# Side-chain preferences of a minibinder against an MmyB-like ligand binding domain

The site poses a mixed chemical problem: its helices present alanines, leucines and a tryptophan alongside histidine, glutamate and arginine. A binder has to cover the nonpolar surface while leaving the polar groups with partners or access to water. The target is the MmyB-like transcription regulator ligand binding domain-containing protein from Streptosporangiaceae, and the design is an 83-residue minibinder.

Target sequence: MNSSKILGDFLRDRRSGGGYGPRWRDWADPCLQRLIDGWYGVPVLLCDPLMNVCAANDLGAALLSGLRHTDNLFKLIFLDPAARDFFTEWPHIAAAATDVLHSIAAQGHHPGLTALLGELAEQSQEFRRMWAGHDVSSDARRVKRLRHPAVGELTLFCDVLDVVRLPGHHVLALQAEPGSPSEQALALLGSLAATAN

Starting binder sequence: GLTEEERKKIQREELEEDLDRVNTLLDSKDEKEDEVQYELDNNDDLDDDEREDLEQKIDYIEENKAILEISKTLFEQELEELN

Predicted complex (target, then binder):
Amino acid sequence: MNSSKILGDFLRDRRSGGGYGPRWRDWADPCLQRLIDGWYGVPVLLCDPLMNVCAANDLGAALLSGLRHTDNLFKLIFLDPAARDFFTEWPHIAAAATDVLHSIAAQGHHPGLTALLGELAEQSQEFRRMWAGHDVSSDARRVKRLRHPAVGELTLFCDVLDVVRLPGHHVLALQAEPGSPSEQALALLGSLAATAN
Amino acid sequence: GLTEEERKKIQREELEEDLDRVNTLLDSKDEKEDEVQYELDNNDDLDDDEREDLEQKIDYIEENKAILEISKTLFEQELEELN
Repeated sequence: MNSSKILGDFLRDRRSGGGYGPRWRDWADPCLQRLIDGWYGVPVLLCDPLMNVCAANDLGAALLSGLRHTDNLFKLIFLDPAARDFFTEWPHIAAAATDVLHSIAAQGHHPGLTALLGELAEQSQEFRRMWAGHDVSSDARRVKRLRHPAVGELTLFCDVLDVVRLPGHHVLALQAEPGSPSEQALALLGSLAATAN
Repeated sequence: GLTEEERKKIQREELEEDLDRVNTLLDSKDEKEDEVQYELDNNDDLDDDEREDLEQKIDYIEENKAILEISKTLFEQELEELN
């Protein structure tokens, strides 16, 4: 199956609200959706306090094509069988994610946190080990080095913006350096996504 | 390549290290919890906000210990399956 068909199937499911994959259509903030839909050339995800993915623009959804756990970024990192191929520096990504989970837990009660942590611990031996005290203080690296099945390697800079009117929600924007091979790869990904529609 | 016996030996050693780490962390969390509980019980100068902050610390410690206990149980089961 070629990459264009795989990407097209993934994107149609998100738009149609089909029975498979994440249910981003349960999100009900059309103004914020329109805002991120207007970010040309930048994959954008909107996440809640537990990093459930609430919304994505087309390029953000395309970036996650080929992964199964696209509904929650912690589950994507620890539970998705493709995560180690997708994140070429997976140990750093996982360590940073574990540090974020500890920070969320320390900030007070979040509905669903205990269930999320339990699921990760039950299903991922690597999460159990990292939670139990890999003592590496993770530098929250802005740079993400990824390998995408449709366009190959991507080096993206992840910026996180707080949504003031939705406390705890974050916009994740993953930008390529202008003029870089990654910018060209994102343009190709966007073109493939548009053709598949 | 590794033989099956060598692979099992490495897995056993890794699981034993995991269990040692988890038990050390549980002991550390018990000590910290006792420390915070002592403060809650004995510091008459705490205002309401300070008391709530310490209670949140207790909640975090208990949640952390619950996840560590799940991890301990699963590591013990995995180690037993190697026998």

At the start, binder helix 2 supplies most of the interface, meeting target residues between H102 and A132, while helix 1 reaches target R129 and A132. Every mutation is in the binder, and each variant is built on and compared with the reference, the best design so far. All structures and outcomes here are computed, not measured.

Variant 1. L to V at position 74 is predicted to outperform the starting design. On helix 2, leucine lies against target E122 and R128, whereas valine keeps only R128. Binder I70 gains target A121, while binder R21, L68 and F75 lose target A132, W131 and R129, respectively. The shorter side chain may let the helix settle differently. This variant becomes the reference.

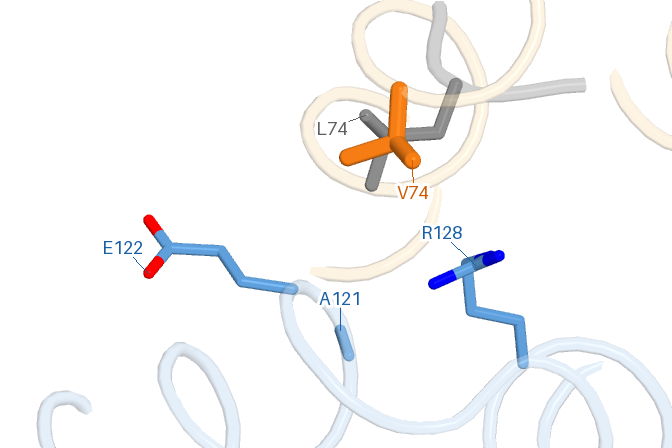
L to V at position 74, with the old side chain gray, the new one orange and target A121, E122 and R128 blue. Here and below, any dashes link polar atoms that lie close in one sampled model; the description keeps to bonds found in a majority of the models.

Variant 2. With Y to T at position 60, the binder is predicted to bind far less tightly. Y60, on helix 2, hydrogen-bonds to target H102 and covers A105 and A106. Threonine is probably too short to do the same, and no reliable complex emerges. Y60 stays.

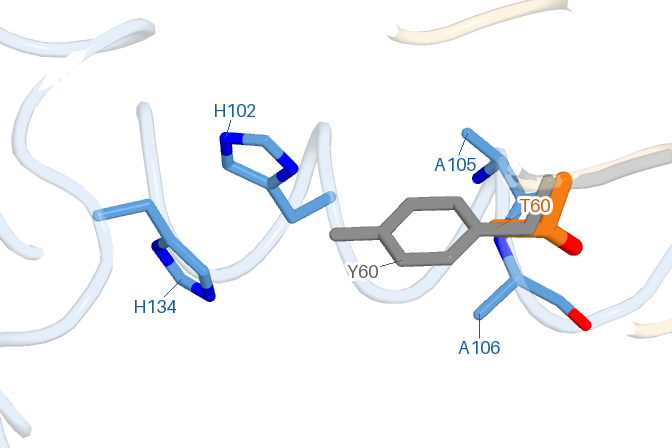
Y to T at position 60, overlaid on the reference pose near target H102, A105 and A106.

Variant 3. For this binder, N to I at position 64 is expected to hinder binding severely. N64, on helix 2, rests against target W131 and hydrogen-bonds to it. Isoleucine replaces the amide with a bulkier, branched hydrocarbon that may fit poorly, although the bound position is too uncertain to tell. The mutation is dropped.

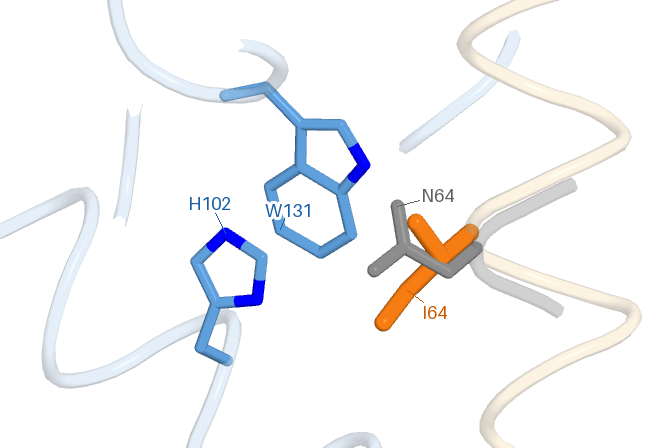
N to I at position 64, beside target H102 and W131.

Variant 4. L to K at position 25, N to I at position 64 and F to D at position 75 are predicted to underperform the reference by a wide margin. The original residues touch target A132, W131 and R128, respectively, and the variant has no dependable placement. I64 is already damaging alone, so the new charges cannot be judged. None is kept.

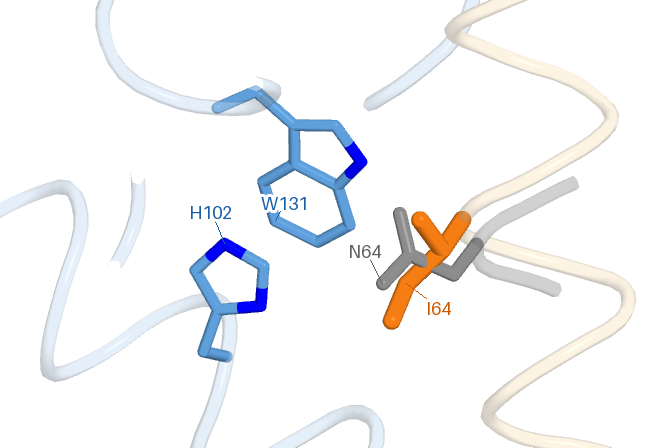
N to I at position 64 in the triple variant, with target H102 and W131.

Variant 5. With L to A at position 25, modelled binding is much tighter. On helix 1, leucine presses against target A132, which alanine only grazes. Binder L68 regains target W131, while binder E63 loses its packing against target T114. Removing bulk plausibly lets neighbouring residues seat better. A25 is carried forward.

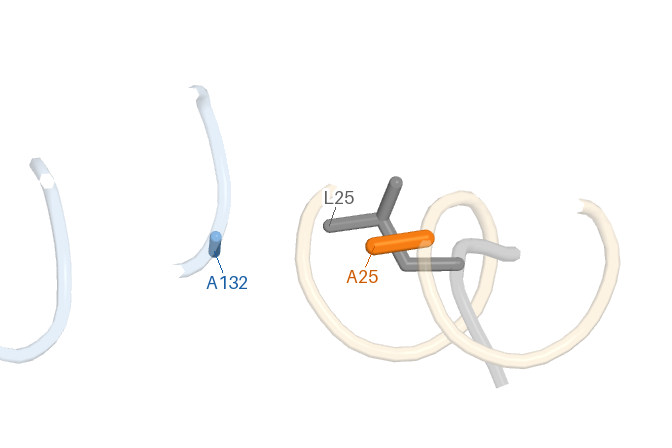
L to A at position 25, opposite target A132.

Variant 6. S to Y at position 71 with V to W at position 74 greatly hinders predicted binding. Both original helix 2 residues lie against target R128. Two large rings may crowd that arginine, but there is no trustworthy complex to confirm this or separate their effects. The reference stands.

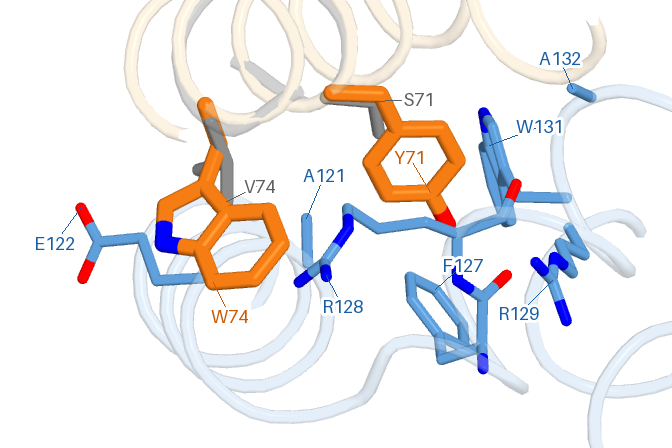
S to Y at position 71 and V to W at position 74, overlaid on the reference pose around target E122, R128 and W131.

Variant 7. E to A at position 78 is computed to fall far below the reference. E78, on helix 2, forms a salt bridge with target R128. Alanine cannot, and the binder's placement becomes uncertain, suggesting that the charge pair is an anchor. E78 stays.

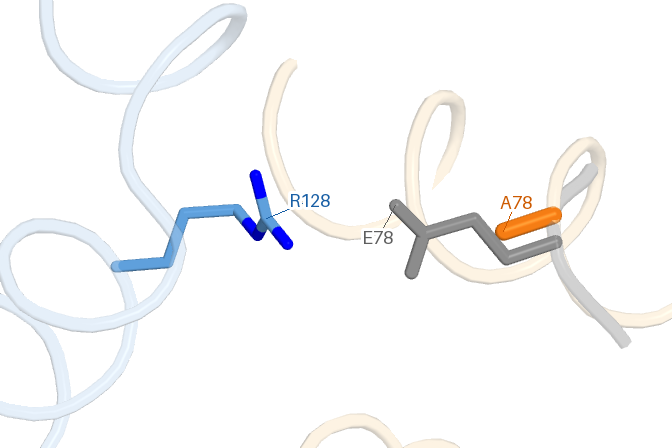
E to A at position 78, beside target R128.

Variant 8. With E to D at position 63, N to M at position 64 and I to W at position 67, the binder is expected to bind much more weakly. In the reference, this stretch of helix 2 hydrogen-bonds to target T114 and W131 and covers L117 and W131. The variant yields no credible complex. Shorter reach at 63 or extra bulk at 64 and 67 could be responsible, and all three are discarded.

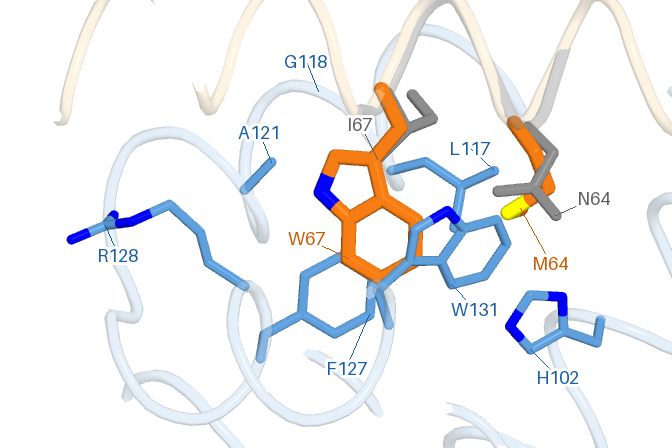
N to M at position 64 and I to W at position 67, overlaid on the reference pose near target H102, L117 and W131.

Variant 9. I to H at position 67 with S to D at position 71 is predicted to impair binding heavily. Binder I67 spans target L117 and W131, and binder S71 meets target R128. The new contacts cannot be assigned reliably. Polar histidine may suit that nonpolar patch poorly, though aspartate could also contribute. Neither is retained.

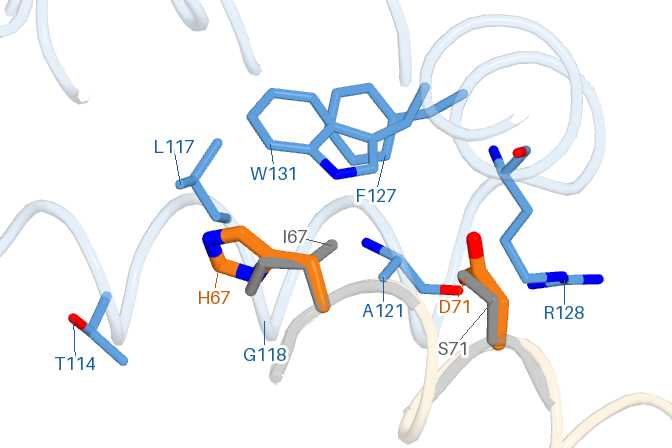
I to H at position 67 and S to D at position 71, overlaid on the reference pose near target L117, R128 and W131.

Variant 10. E to N at position 63 and I to T at position 70 are predicted to underperform the reference greatly. E63 hydrogen-bonds to target T114 and touches L117, whereas asparagine merely brushes T114. T70, on helix 2, still meets target A121, but with a smaller, more polar side chain. Either change could explain the loss, and both are dropped.

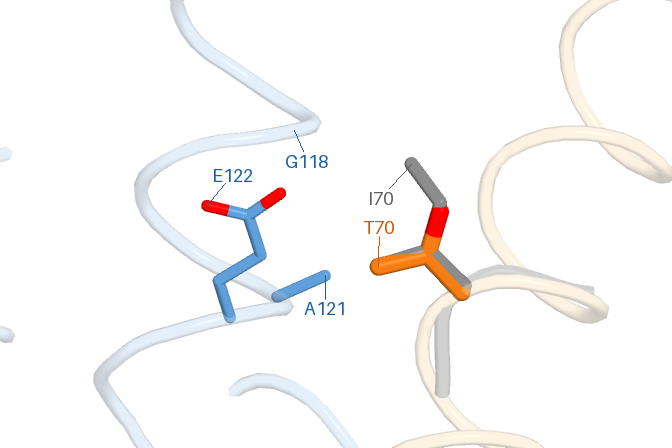
I to T at position 70, facing target G118, A121 and E122.

Variant 11. With Y to F at position 60, F to K at position 75 and E to D at position 78, computed binding is far weaker. No bound arrangement is well supported. Phenylalanine lacks the hydroxyl for bonding to target H102, lysine brings positive charge near target R128, and aspartate shortens that arginine's salt-bridge partner. Any of these may matter, and the reference is unchanged.

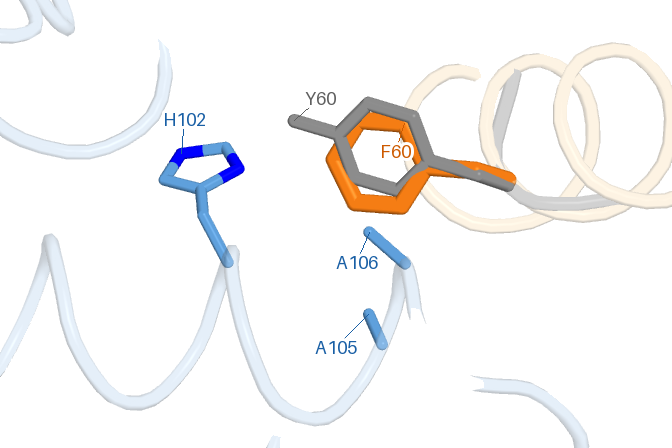
Y to F at position 60, overlaid on the reference pose beside target H102, A105 and A106.

Variant 12. For this binder, E to Q at position 62 with F to I at position 75 is predicted to help binding. Position 62, on helix 2, loses a negative charge but has no consistent target contact before or after. F75 leans on target R128, which isoleucine scarcely reaches. These contacts do not explain the gain. Both mutations enter the reference.

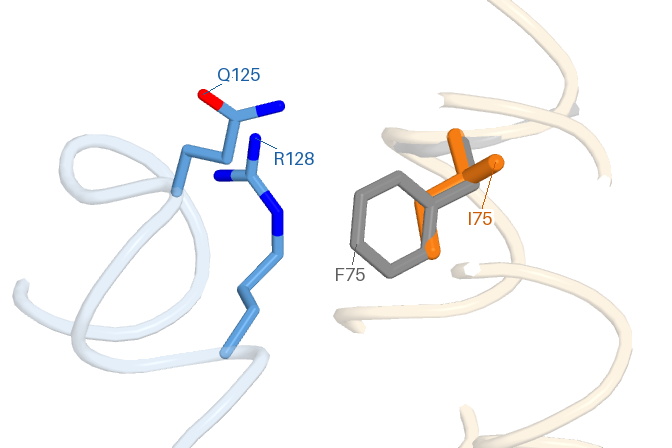
F to I at position 75, near target Q125 and R128.

Variant 13. E to F at position 78 is expected to trail the reference badly. The carboxylate that pairs with target R128 is removed, and the complex is no longer well defined. Since neither alanine nor an aromatic ring substitutes, charge probably matters here. E78 is retained.

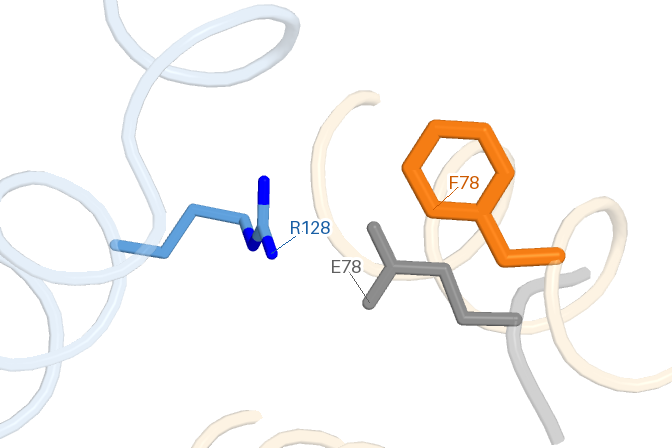
E to F at position 78, beside target R128.

Variant 14. With Q to H at position 56, N to V at position 64 and S to N at position 71, the binder is predicted to bind more tightly. On helix 2, H56 gives up glutamine's hydrogen bonds to the target backbone at A106 and Q107, and its contact with G108. V64 touches target H102 as well as W131, and hydrogen-bonds to W131 through its own backbone. N71 keeps contact with target R128 and adds a hydrogen bond to that residue's backbone. All three are carried forward, their separate contributions unresolved by this comparison.

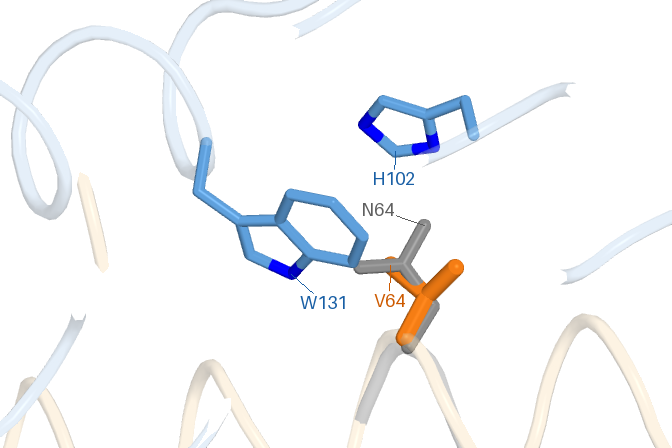
N to V at position 64, with target H102 and W131.

Variant 15. V to N at position 64 strongly hinders modelled binding. Asparagine touches and hydrogen-bonds to target W131 but loses H102, while binder A25 and E63 lose target A132 and L117, respectively. This reversal isolates valine's value in the present background. Given the earlier isoleucine and methionine variants, the position seems to favor a nonpolar side chain only if it is compact. V64 stays.

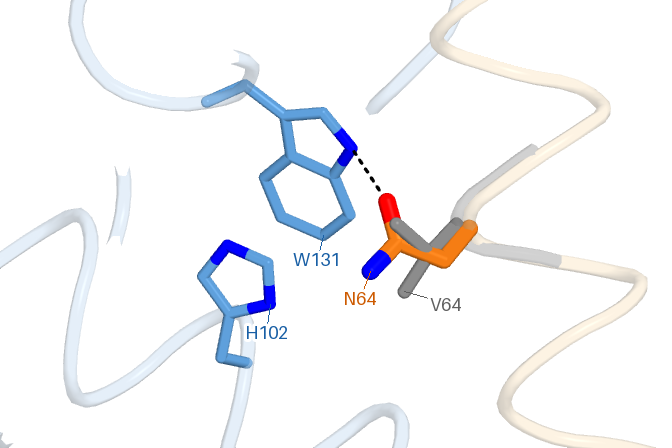
V to N at position 64, with target H102 and W131.

Variant 16. N to E at position 71 is predicted to fall well short of the reference. Glutamate cannot donate asparagine's hydrogen bond to the backbone of target R128, and no convincing complex results. Serine is tolerated without that bond, so length or charge is the likelier problem, despite the nearby arginine. The mutation is discarded.

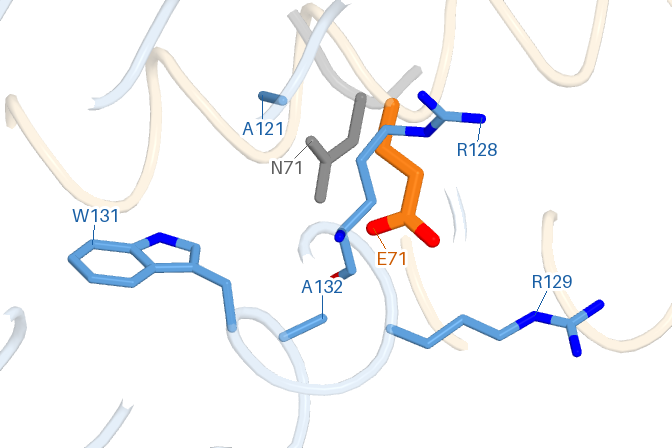
N to E at position 71, among target R128, W131 and A132.

Variant 17. With E to L at position 63 and N to S at position 71, the binder is expected to bind more tightly. Leucine trades the hydrogen bond to target T114 for packing across A105, L113, T114 and L117. S71 still touches target R128 without the backbone bond, and binder V64 loses target H102. Broader nonpolar coverage plausibly outweighs these losses, although neither mutation is tested alone. Both are kept.

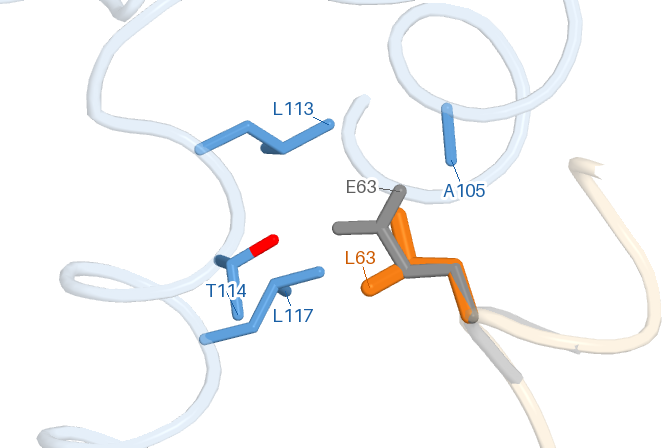
E to L at position 63, facing target A105, L113, T114 and L117.

Variant 17 is the best design overall, with a confidently modelled interface and far better predicted binding than the start. It differs from the starting binder by A25, H56, Q62, L63, V64, V74 and I75.

Final binder sequence: GLTEEERKKIQREELEEDLDRVNTALDSKDEKEDEVQYELDNNDDLDDDEREDLEHKIDYIQLVKAILEISKTVIEQELEELN

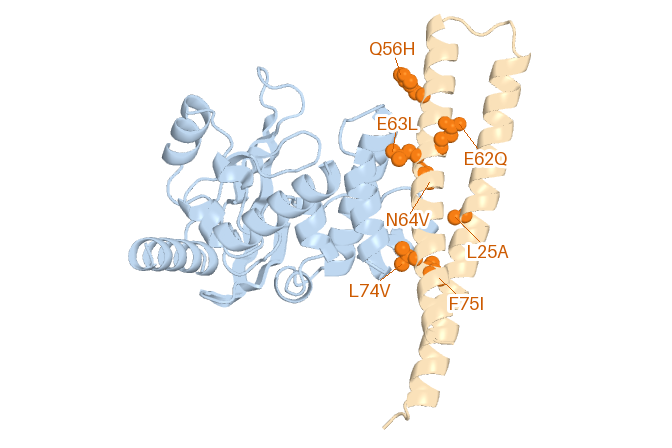
The final complex, with the target pale blue, the binder pale orange and side chains that differ from the start as orange spheres.

The predictions favor a nonpolar face on binder helix 2 with a polar anchor at each end. Binder Y60 hydrogen-bonds to target H102 and covers A105 and A106, while binder E78 pairs with target R128. Between them, binder L63, I67, L68 and I70 lay aliphatic side chains over target L113, L117, A121 and W131. On helix 1, D18 forms a salt bridge with target R129, although neither it nor L68 is varied.

Elsewhere on the binder, the predictions favor compact residues: alanine at 25, valine at 64 and 74, and serine or asparagine at 71. They disfavor threonine at 60, isoleucine at 64, glutamate at 71 and loss of the acid at 78. Aromatic rings at 67, 71 and 74 and short polar residues at 63 also look unfavorable, though that evidence comes only from combined mutations.